Mutations in a nanobody designed against a FeoA-like protein

The target was a ferrous iron transporter FeoA-like domain-containing protein from Bacillaceae.

Target sequence: MTLTELKEGESAYITTLEGVQQLVKKRLLHIGLDEGSYVTLHRILPIGGPCLLECSGQMIGIRRKDARKIKVKKI

Starting nanobody, numbered sequentially along the chain: EVQLVESGGGLVQAGDSLRLSCTASGRTSSIALAAWFRQAPGKEREFVSVIRWRSGTTDYADSVRGRFSISADSAKNTVYLQMNSLKPEDTAVYYCAVFLRDPDDPDGLLVPQAHWGQGTQVTVSS

Computed backbone of the complex, before any changes:
Amino acid sequence: MTLTELKEGESAYITTLEGVQQLVKKRLLHIGLDEGSYVTLHRILPIGGPCLLECSGQMIGIRRKDARKIKVKKI
Amino acid sequence: EVQLVESGGGLVQAGDSLRLSCTASGRTSSIALAAWFRQAPGKEREFVSVIRWRSGTTDYADSVRGRFSISADSAKNTVYLQMNSLKPEDTAVYYCAVFLRDPDDPDGLLVPQAHWGQGTQVTVSS
């Protein structure tokens, strides 16, 4: 499933970033978010807004179109 | 770099109102989003509300919708959370966060990290 298919407040492990645009992937890796990371989807903002995602205590915003490329596995 | 200072927390009774403030200083011209999160003892951090800095568009967690109102005064670099009809389950440390726009990413491809305040305690007794 993709990150955007989570319900708000749900957590999952990232299974692959293969489909993510290279610049975005590089930025995610730089902040310590990679395959195997445990993430929580807090909110998908309306009107094309970013997804607010938490990983290891850090809150980040990811564009919805990039989040659709992130594959996850729910617990 | 940006620094955030929350204020306005306290001990109140169920049904009361409180207004939280969060004032940003430093590199404030780049603020794109301002948000409130909260964390109760033994629980995960929870989204409360967000405002888009330029447009003023807002969103709320379902648990607070209709009771809480977020607003911003960009001239004062301050975001507010008006909390009405407070309940004991609203008891938490409330954190202000801002997400900064990266001037090197005009298309918004980057993944901005939130900058956090120190938190302010809100305790709602019955």
């Amino acid at each position: 499933m993709t990150l955007t298919e989570l319900k708000e407040g749900e957590s999952a492990y990232i299974t692959t970033l293969e489909g993510v645009q290279q610049l975005v992937k590089k930025r995610l890796l730089h902040i310590g978010l990679d395959e195997g990371s445990y993430v929580t989807l807090h909110r998908i903002l309306p009107i094309g807004g970013p997804c607010l995602l938490e990983c290891s205590g850090q809150m980040i915003g990811i564009r919805r179109k990039d989040a659709r490329k992130i594959k996850v596995k729910k617990i | 770099e940006v620094q955030l200072v929350e204020s306005g927390g306290g001990l109140v009774q169920a049904g009361d109102s409180l207004r939280l403030s969060c004032t940003a200083s430093g590199r404030t011209s780049s603020i794109a989003l301002a948000a409130w999160f909260r964390q109760a003892p033994g629980k995960e951090r929870e989204f409360v509300s967000v405002i888009r800095w330029r447009s003023g568009t807002t969103d709320y967690a379902d648990s607070v919708r209709g009771r809480f109102s977020i607003s911003a005064d960009s001239a004062k670099n301050t975001v507010y959370l008006q909390m009405n009809s407070l309940k004991p389950e609203d008891t938490a440390v409330y954190y202000c966060a801002v997400f900064l726009r990266d001037p090197d990413d005009p298309d918004g491809l980057l993944v901005p990290q939130a900058h956090w305040g120190q938190g302010t305690q809100v305790t709602v007794s019955s």

All structures and effects of mutations were inferred by computation rather than measured.

The first mutant changed binder Phe99 to Glu in CDR3, where the ring had rested against target Leu52, Met59 and Ile60. Set against the starting design, its predicted binding was far inferior. It could not be placed reliably on the target, probably because a carboxylate is costly to bury among nonpolar side chains.

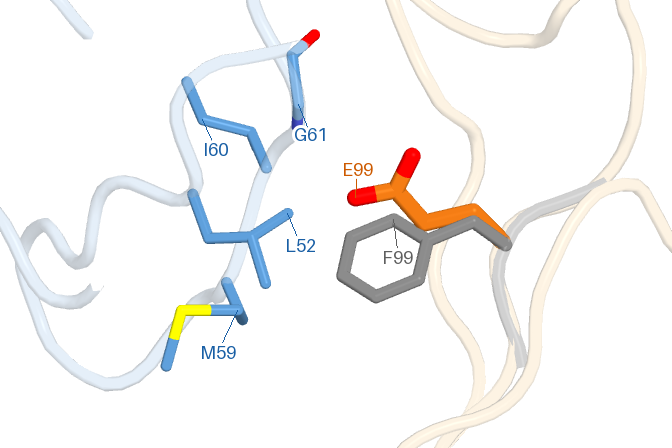
Phe99 to Glu is overlaid on the earlier pose near target Leu52, Met59 and Ile60, with the old side chain gray, the new one orange and target residues blue. Each close-up shows one of several predicted models, with close polar atoms joined by dashes; a bond that most other predictions lack is treated as absent in the text.

Arg52 to Tyr in CDR2 was paired with Gly108 to Ser in CDR3. The arginine had hydrogen-bonded to the backbone of target Pro46, and the glycine had grazed target Arg63. Neither the mutant nor the running best was predicted to bind better. Tyr52 kept the hydrogen bond and lay against target Leu45 and Pro46, suggesting that another long donor could serve here.

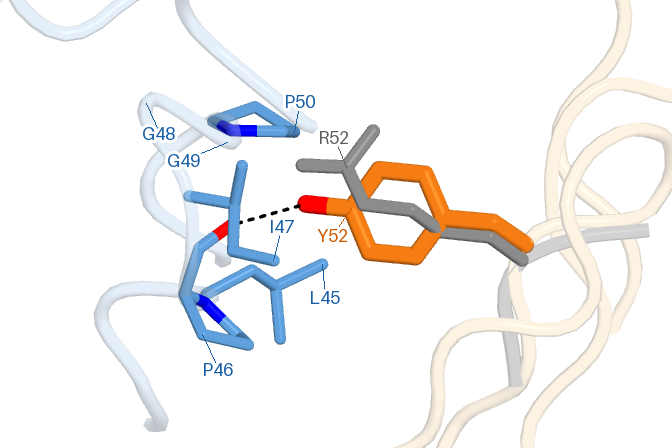
Arg52 to Tyr is shown with target Leu45 through Pro50.

Val50 to Asn in CDR2 and Phe99 to Tyr altered residues that had met target Leu45 and the patch around target Met59, respectively. This mutant likely ranked far below the running best. No dependable complex emerged. Both mutations brought polar groups to nonpolar surfaces, so either could have been responsible.

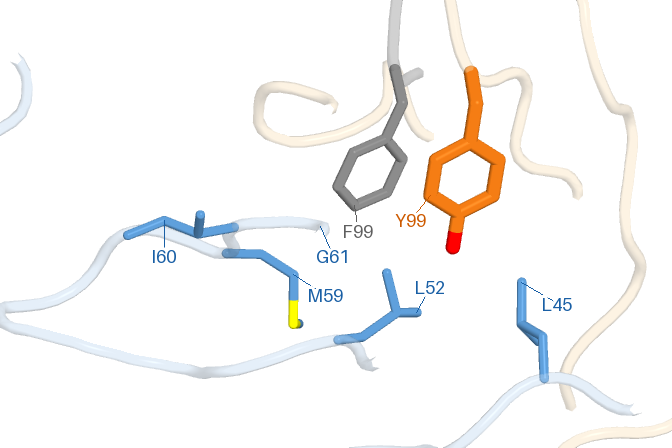
Phe99 to Tyr is shown with target Leu45, Leu52, Met59 and Ile60.

Val50 to Phe was then combined with Phe99 to Tyr at the same two contacts. Predicted affinity fell sharply, and the binding mode was again uncertain. The shared tyrosine hydroxyl was a plausible cause, although a ring at position 50 might also have crowded target Leu45.

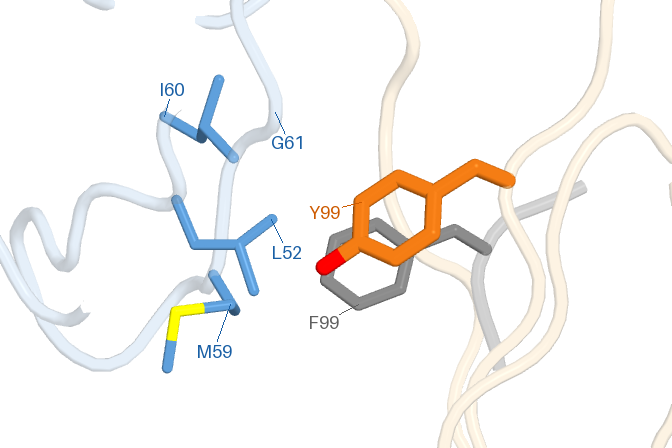
Phe99 to Tyr is shown with target Leu52 and Met59 through Gly61.

Leu33 to Thr replaced a CDR1 side chain that had leaned on target Leu45 and Pro50. The result was likely a poorer binder than the running best. Its contacts could not be assigned, but the shorter, more polar threonine presumably covered this hydrophobic surface less well.

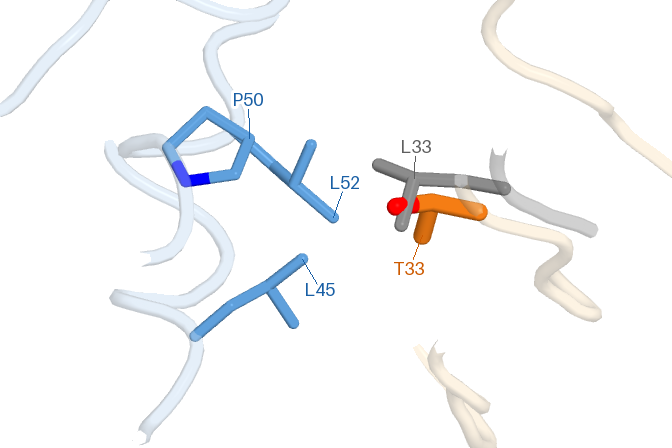
Leu33 to Thr is shown with target Leu45, Pro50 and Leu52.

Leu109 to Glu and Gln113 to Arg both lay in CDR3. The leucine had contacted target Leu23 and Arg63, while the glutamine had touched target Ile31 and hydrogen-bonded to target Gln58. The pair was about neutral for predicted binding. Glu109 retained only the Arg63 contact, and Arg113 merely brushed target Gln58 through Ile60. Attraction between the glutamate and target Arg63 may have offset the losses.

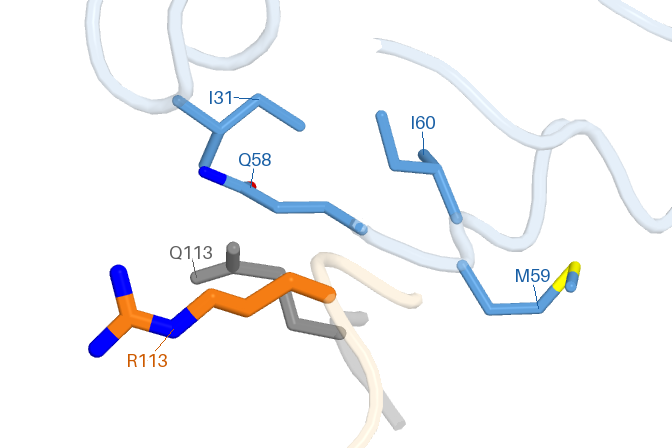
Gln113 to Arg is shown with target Ile31 and Gln58 through Ile60.

Asp59 to Trp in CDR2 came with Gly108 to Leu. The aspartate had formed a salt bridge with target Arg43 and touched target Pro46, whereas the glycine had only skimmed target Arg63. Modelled binding was inferior to that of the running best. No reliable pose was obtained, and loss of the charge pair or added bulk at either site could have contributed.

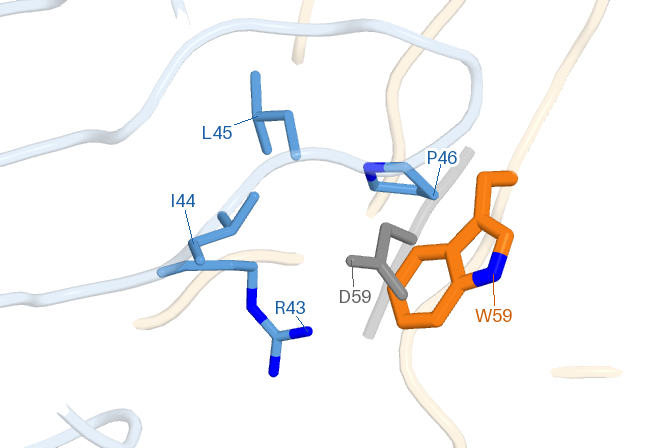
Asp59 to Trp is shown with target Arg43 through Pro46.

Leu110 to Glu changed a CDR3 residue in marginal contact with target Gly61. The predictions favored neither the mutant nor the running best. Glu110 scarcely reached target Arg27, so its charge probably stayed exposed to solvent. Elsewhere, binder Asp105 gained a salt bridge with target Arg63, and binder Phe37 left target His42.

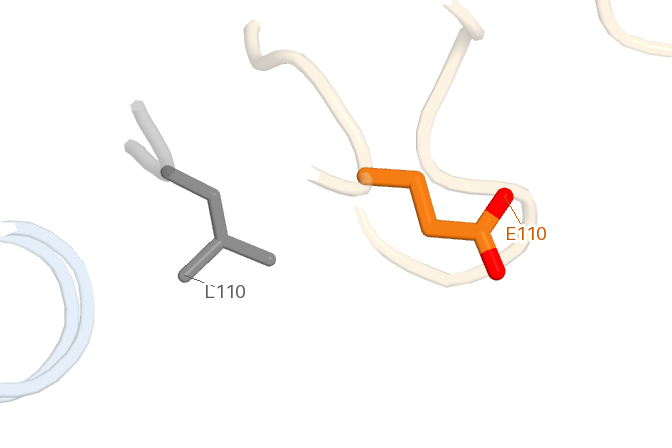
Leu110 to Glu is shown with the old binder laid onto the new pose and no target residue near enough to draw.

Val50 to Pro, beside target Leu45, was combined with Leu109 to Phe, beside target Leu23 and Arg63. This mutant likely ranked above the starting design and became the running best. Pro50 kept the Leu45 contact, and Phe109 lay against Arg63 but no longer Leu23. Proline remained small and nonpolar, and an aromatic ring can pack well against arginine, but their contributions were not separated.

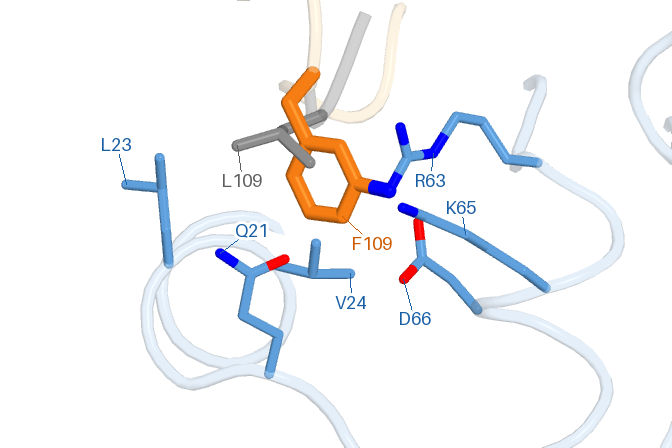
Leu109 to Phe is shown with target Leu23, Val24, Arg63 and Asp66.

In this background, Arg52 to Thr was paired with Phe109 to Leu. The arginine had bonded to the backbone of target Ile47, and the ring had rested on target Arg63. Computed affinity dropped steeply. Leu109 touched target Val24 and Arg63, but Thr52 made no lasting contact and was probably too short to reach the target loop.

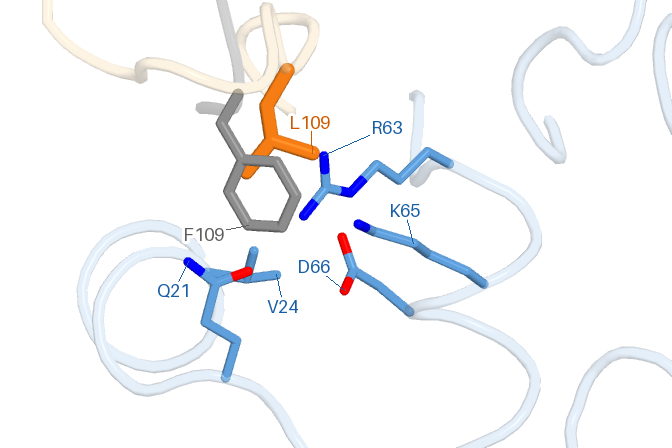
Phe109 to Leu is shown with target Val24, Arg63 and Asp66.

Leu33 to Phe and Leu110 to Val replaced side chains lying on target Leu45 and Leu23, respectively. The mutant was likely a weaker binder than the running best. Phe33 spread across target Leu45, Pro50 and Leu52, while Val110 only grazed target Gly61, and binder Arg45 lost its salt bridge with target Glu54. The losses may have outweighed the ring's broader coverage.

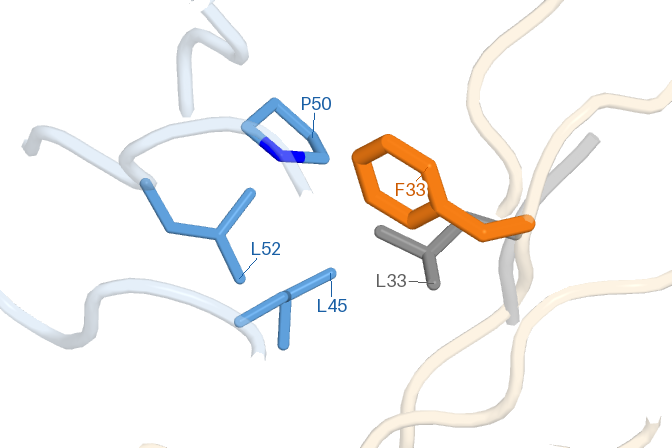
Leu33 to Phe is shown with target Leu45, Pro50 and Leu52.

Phe99 to Val and Phe109 to Arg exchanged two rings, the first set against target Leu52 and Met59 through Gly61, the second against target Arg63. Together they were strongly unfavorable for predicted binding. No trustworthy pose remained. Valine probably underfilled the hydrophobic patch, and the new arginine may have been repelled by target Arg63.

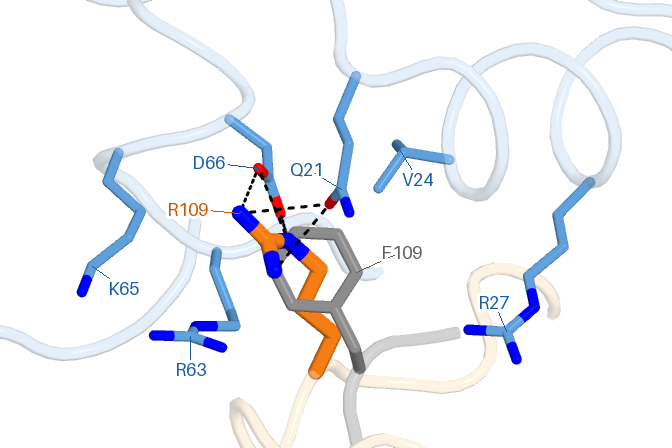
Phe109 to Arg is shown with target Val24, Arg27, Arg63 and Lys65.

Asp59 to Phe and Phe99 to Tyr involved the salt bridge to target Arg43 and the packing around target Met59. Compared with the running best, predicted binding was far inferior. The contacts were unresolved. Every mutant containing Tyr99 had fared very poorly, which implicated the hydroxyl, although that mutation was never made alone.

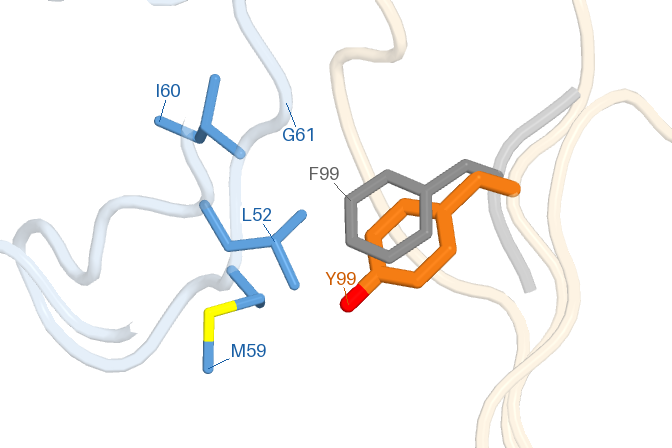
Phe99 to Tyr is shown with target Leu52, Met59, Ile60 and Gly61.

Asp59 to Ser, again opposite target Arg43, accompanied Gln113 to Arg, where the glutamine had met target Ile31, Gln58 and Ile60. Of the two designs, the running best was the better predicted binder. Ser59 touched target Pro46 without the salt bridge, Arg113 kept only the bond to Gln58, and several framework contacts disappeared. Since Arg113 had been tolerated in an earlier pair, the missing negative charge was the likelier cause.

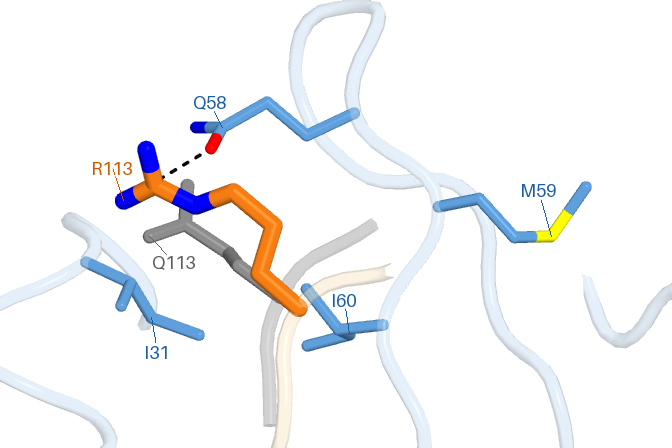
Gln113 to Arg is shown with target Ile31, Gln58, Met59 and Ile60.

Phe109 to Leu and Leu110 to Ala shortened the residues that had contacted target Arg63 and Leu23, respectively. The binder likely ranked below the running best. Leu109 shifted to target Pro50, and Ala110 made only glancing contacts, suggesting that the smaller side chains seated CDR3 less firmly.

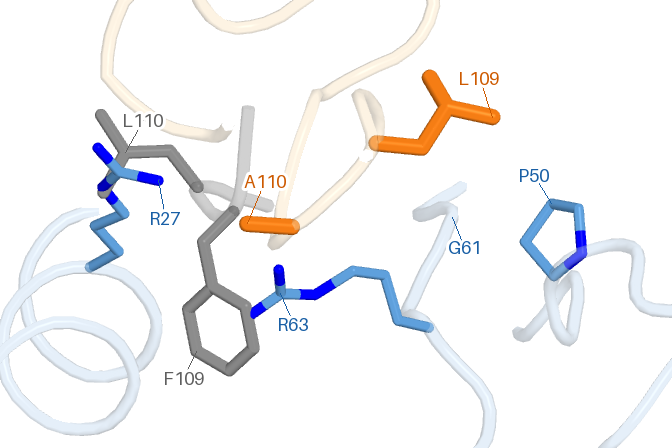
Phe109 to Leu and Leu110 to Ala are shown near target Arg27, Pro50, Gly61 and Arg63, with the old binder laid onto the new pose.

Thr57 to Ser, at a CDR2 position just reaching target Ile47, was joined by Phe109 to Gly, opposite target Arg63. Expected affinity fell. Ser57 had no stable contact and Gly109 hardly met Arg63. Nearby CDR3 residues found new contacts, but these apparently did not make up for the lost packing and added flexibility.

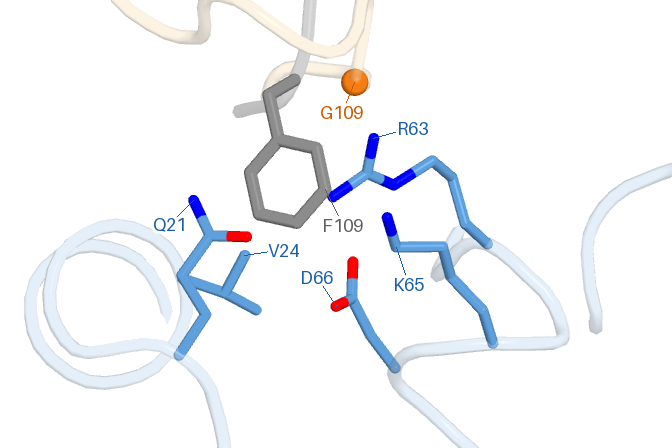
Phe109 to Gly is shown with target Val24, Arg63 and Asp66.

Pro112 to Thr changed a CDR3 residue that had sat against target Gly61 and shared a backbone hydrogen bond with it. The mutant was likely a better binder and became the running best. Thr112 kept both interactions, while binder Leu110 and Val111 gained contact with target Val24, and binder Leu33 with target Leu52. Releasing the proline's constraint may have let the loop settle closer to the target helix.

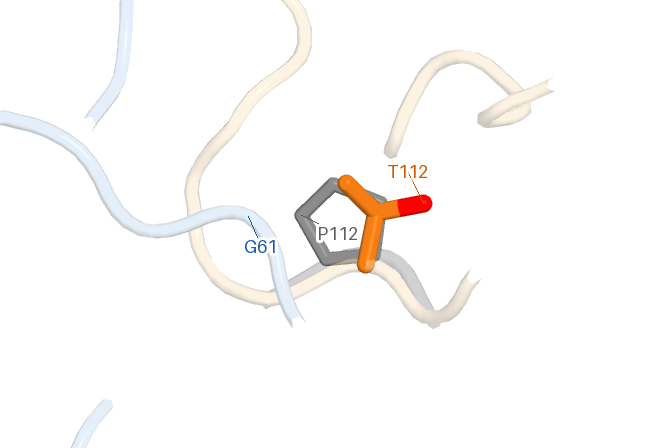
Pro112 to Thr is shown with target Gly61.

Arg52 to His was next combined with Phe109 to Trp. The arginine had bonded to the backbone of target Ile47, while the phenylalanine by then touched target Pro50 and shared a backbone hydrogen bond with target Arg63. The pair was highly unfavorable for modelled binding. His52 only brushed target Gly49, and Trp109 lay on Pro50 and Arg63 without the backbone bond. Losing hydrogen bonds at both sites probably contributed.

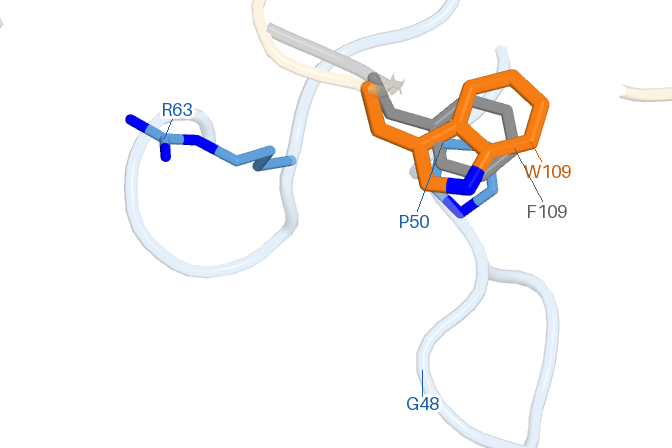
Phe109 to Trp is shown with target Gly48, Pro50 and Arg63.

Leu110 to Ile and Thr112 to Ser altered the residue lying on target Leu23 and Val24 and the one bonded to target Gly61. Predicted binding was superior to that of the running best, and both mutations were kept. Ile110 contacted target Val24 and Arg63, pairing with the latter's backbone, and Ser112 preserved the Gly61 bond. The backbone of binder Val111 gained a bond to target Arg27, although binder Asp104 and Asp105 lost salt bridges. A better backbone fit was a plausible reason, but neither mutation could be credited alone.

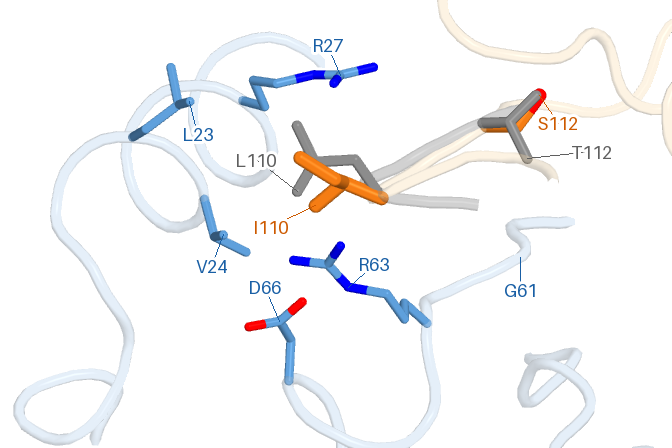
Leu110 to Ile and Thr112 to Ser are shown with target Val24, Arg27, Gly61 and Arg63.

This mutant was the best overall and was predicted to bind far better than the starting design. It carried Val50 to Pro, Leu109 to Phe, Leu110 to Ile and Pro112 to Ser.

Final sequence: EVQLVESGGGLVQAGDSLRLSCTASGRTSSIALAAWFRQAPGKEREFVSPIRWRSGTTDYADSVRGRFSISADSAKNTVYLQMNSLKPEDTAVYYCAVFLRDPDDPDGFIVSQAHWGQGTQVTVSS

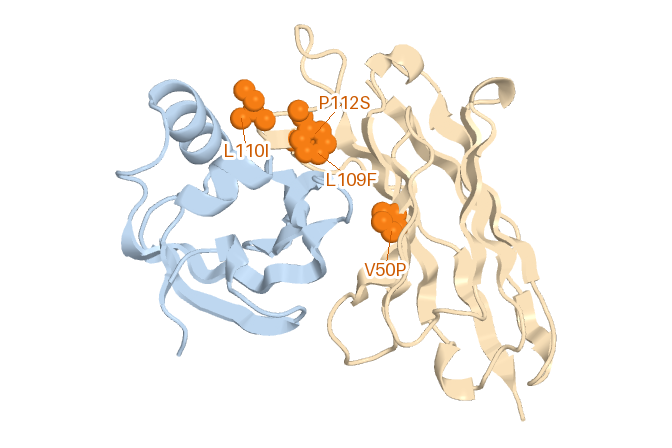
The final complex is shown with the target pale blue, the binder pale orange and side chains that differ from the start as orange spheres.

The predictions favored a binder that covered target Leu45, Leu52, Met59 and Ile60 with nonpolar side chains: Phe99, Leu33 and a compact residue at position 50, supported by framework Phe37, Phe47 and Trp116. Around this core they favored Asp59 opposite target Arg43, and a long hydrogen-bond donor, Arg or Tyr, at position 52. CDR3 did best with Phe109, Ile110 and a small non-proline residue at position 112, its backbone bonded to target Met59, Gly61 and Arg63. Largely on the evidence of paired mutations, the predictions argued against replacing Phe99 or Leu33, removing the charge at position 59, shortening residue 52, or exchanging Phe109 for a smaller, positively charged or bulkier side chain.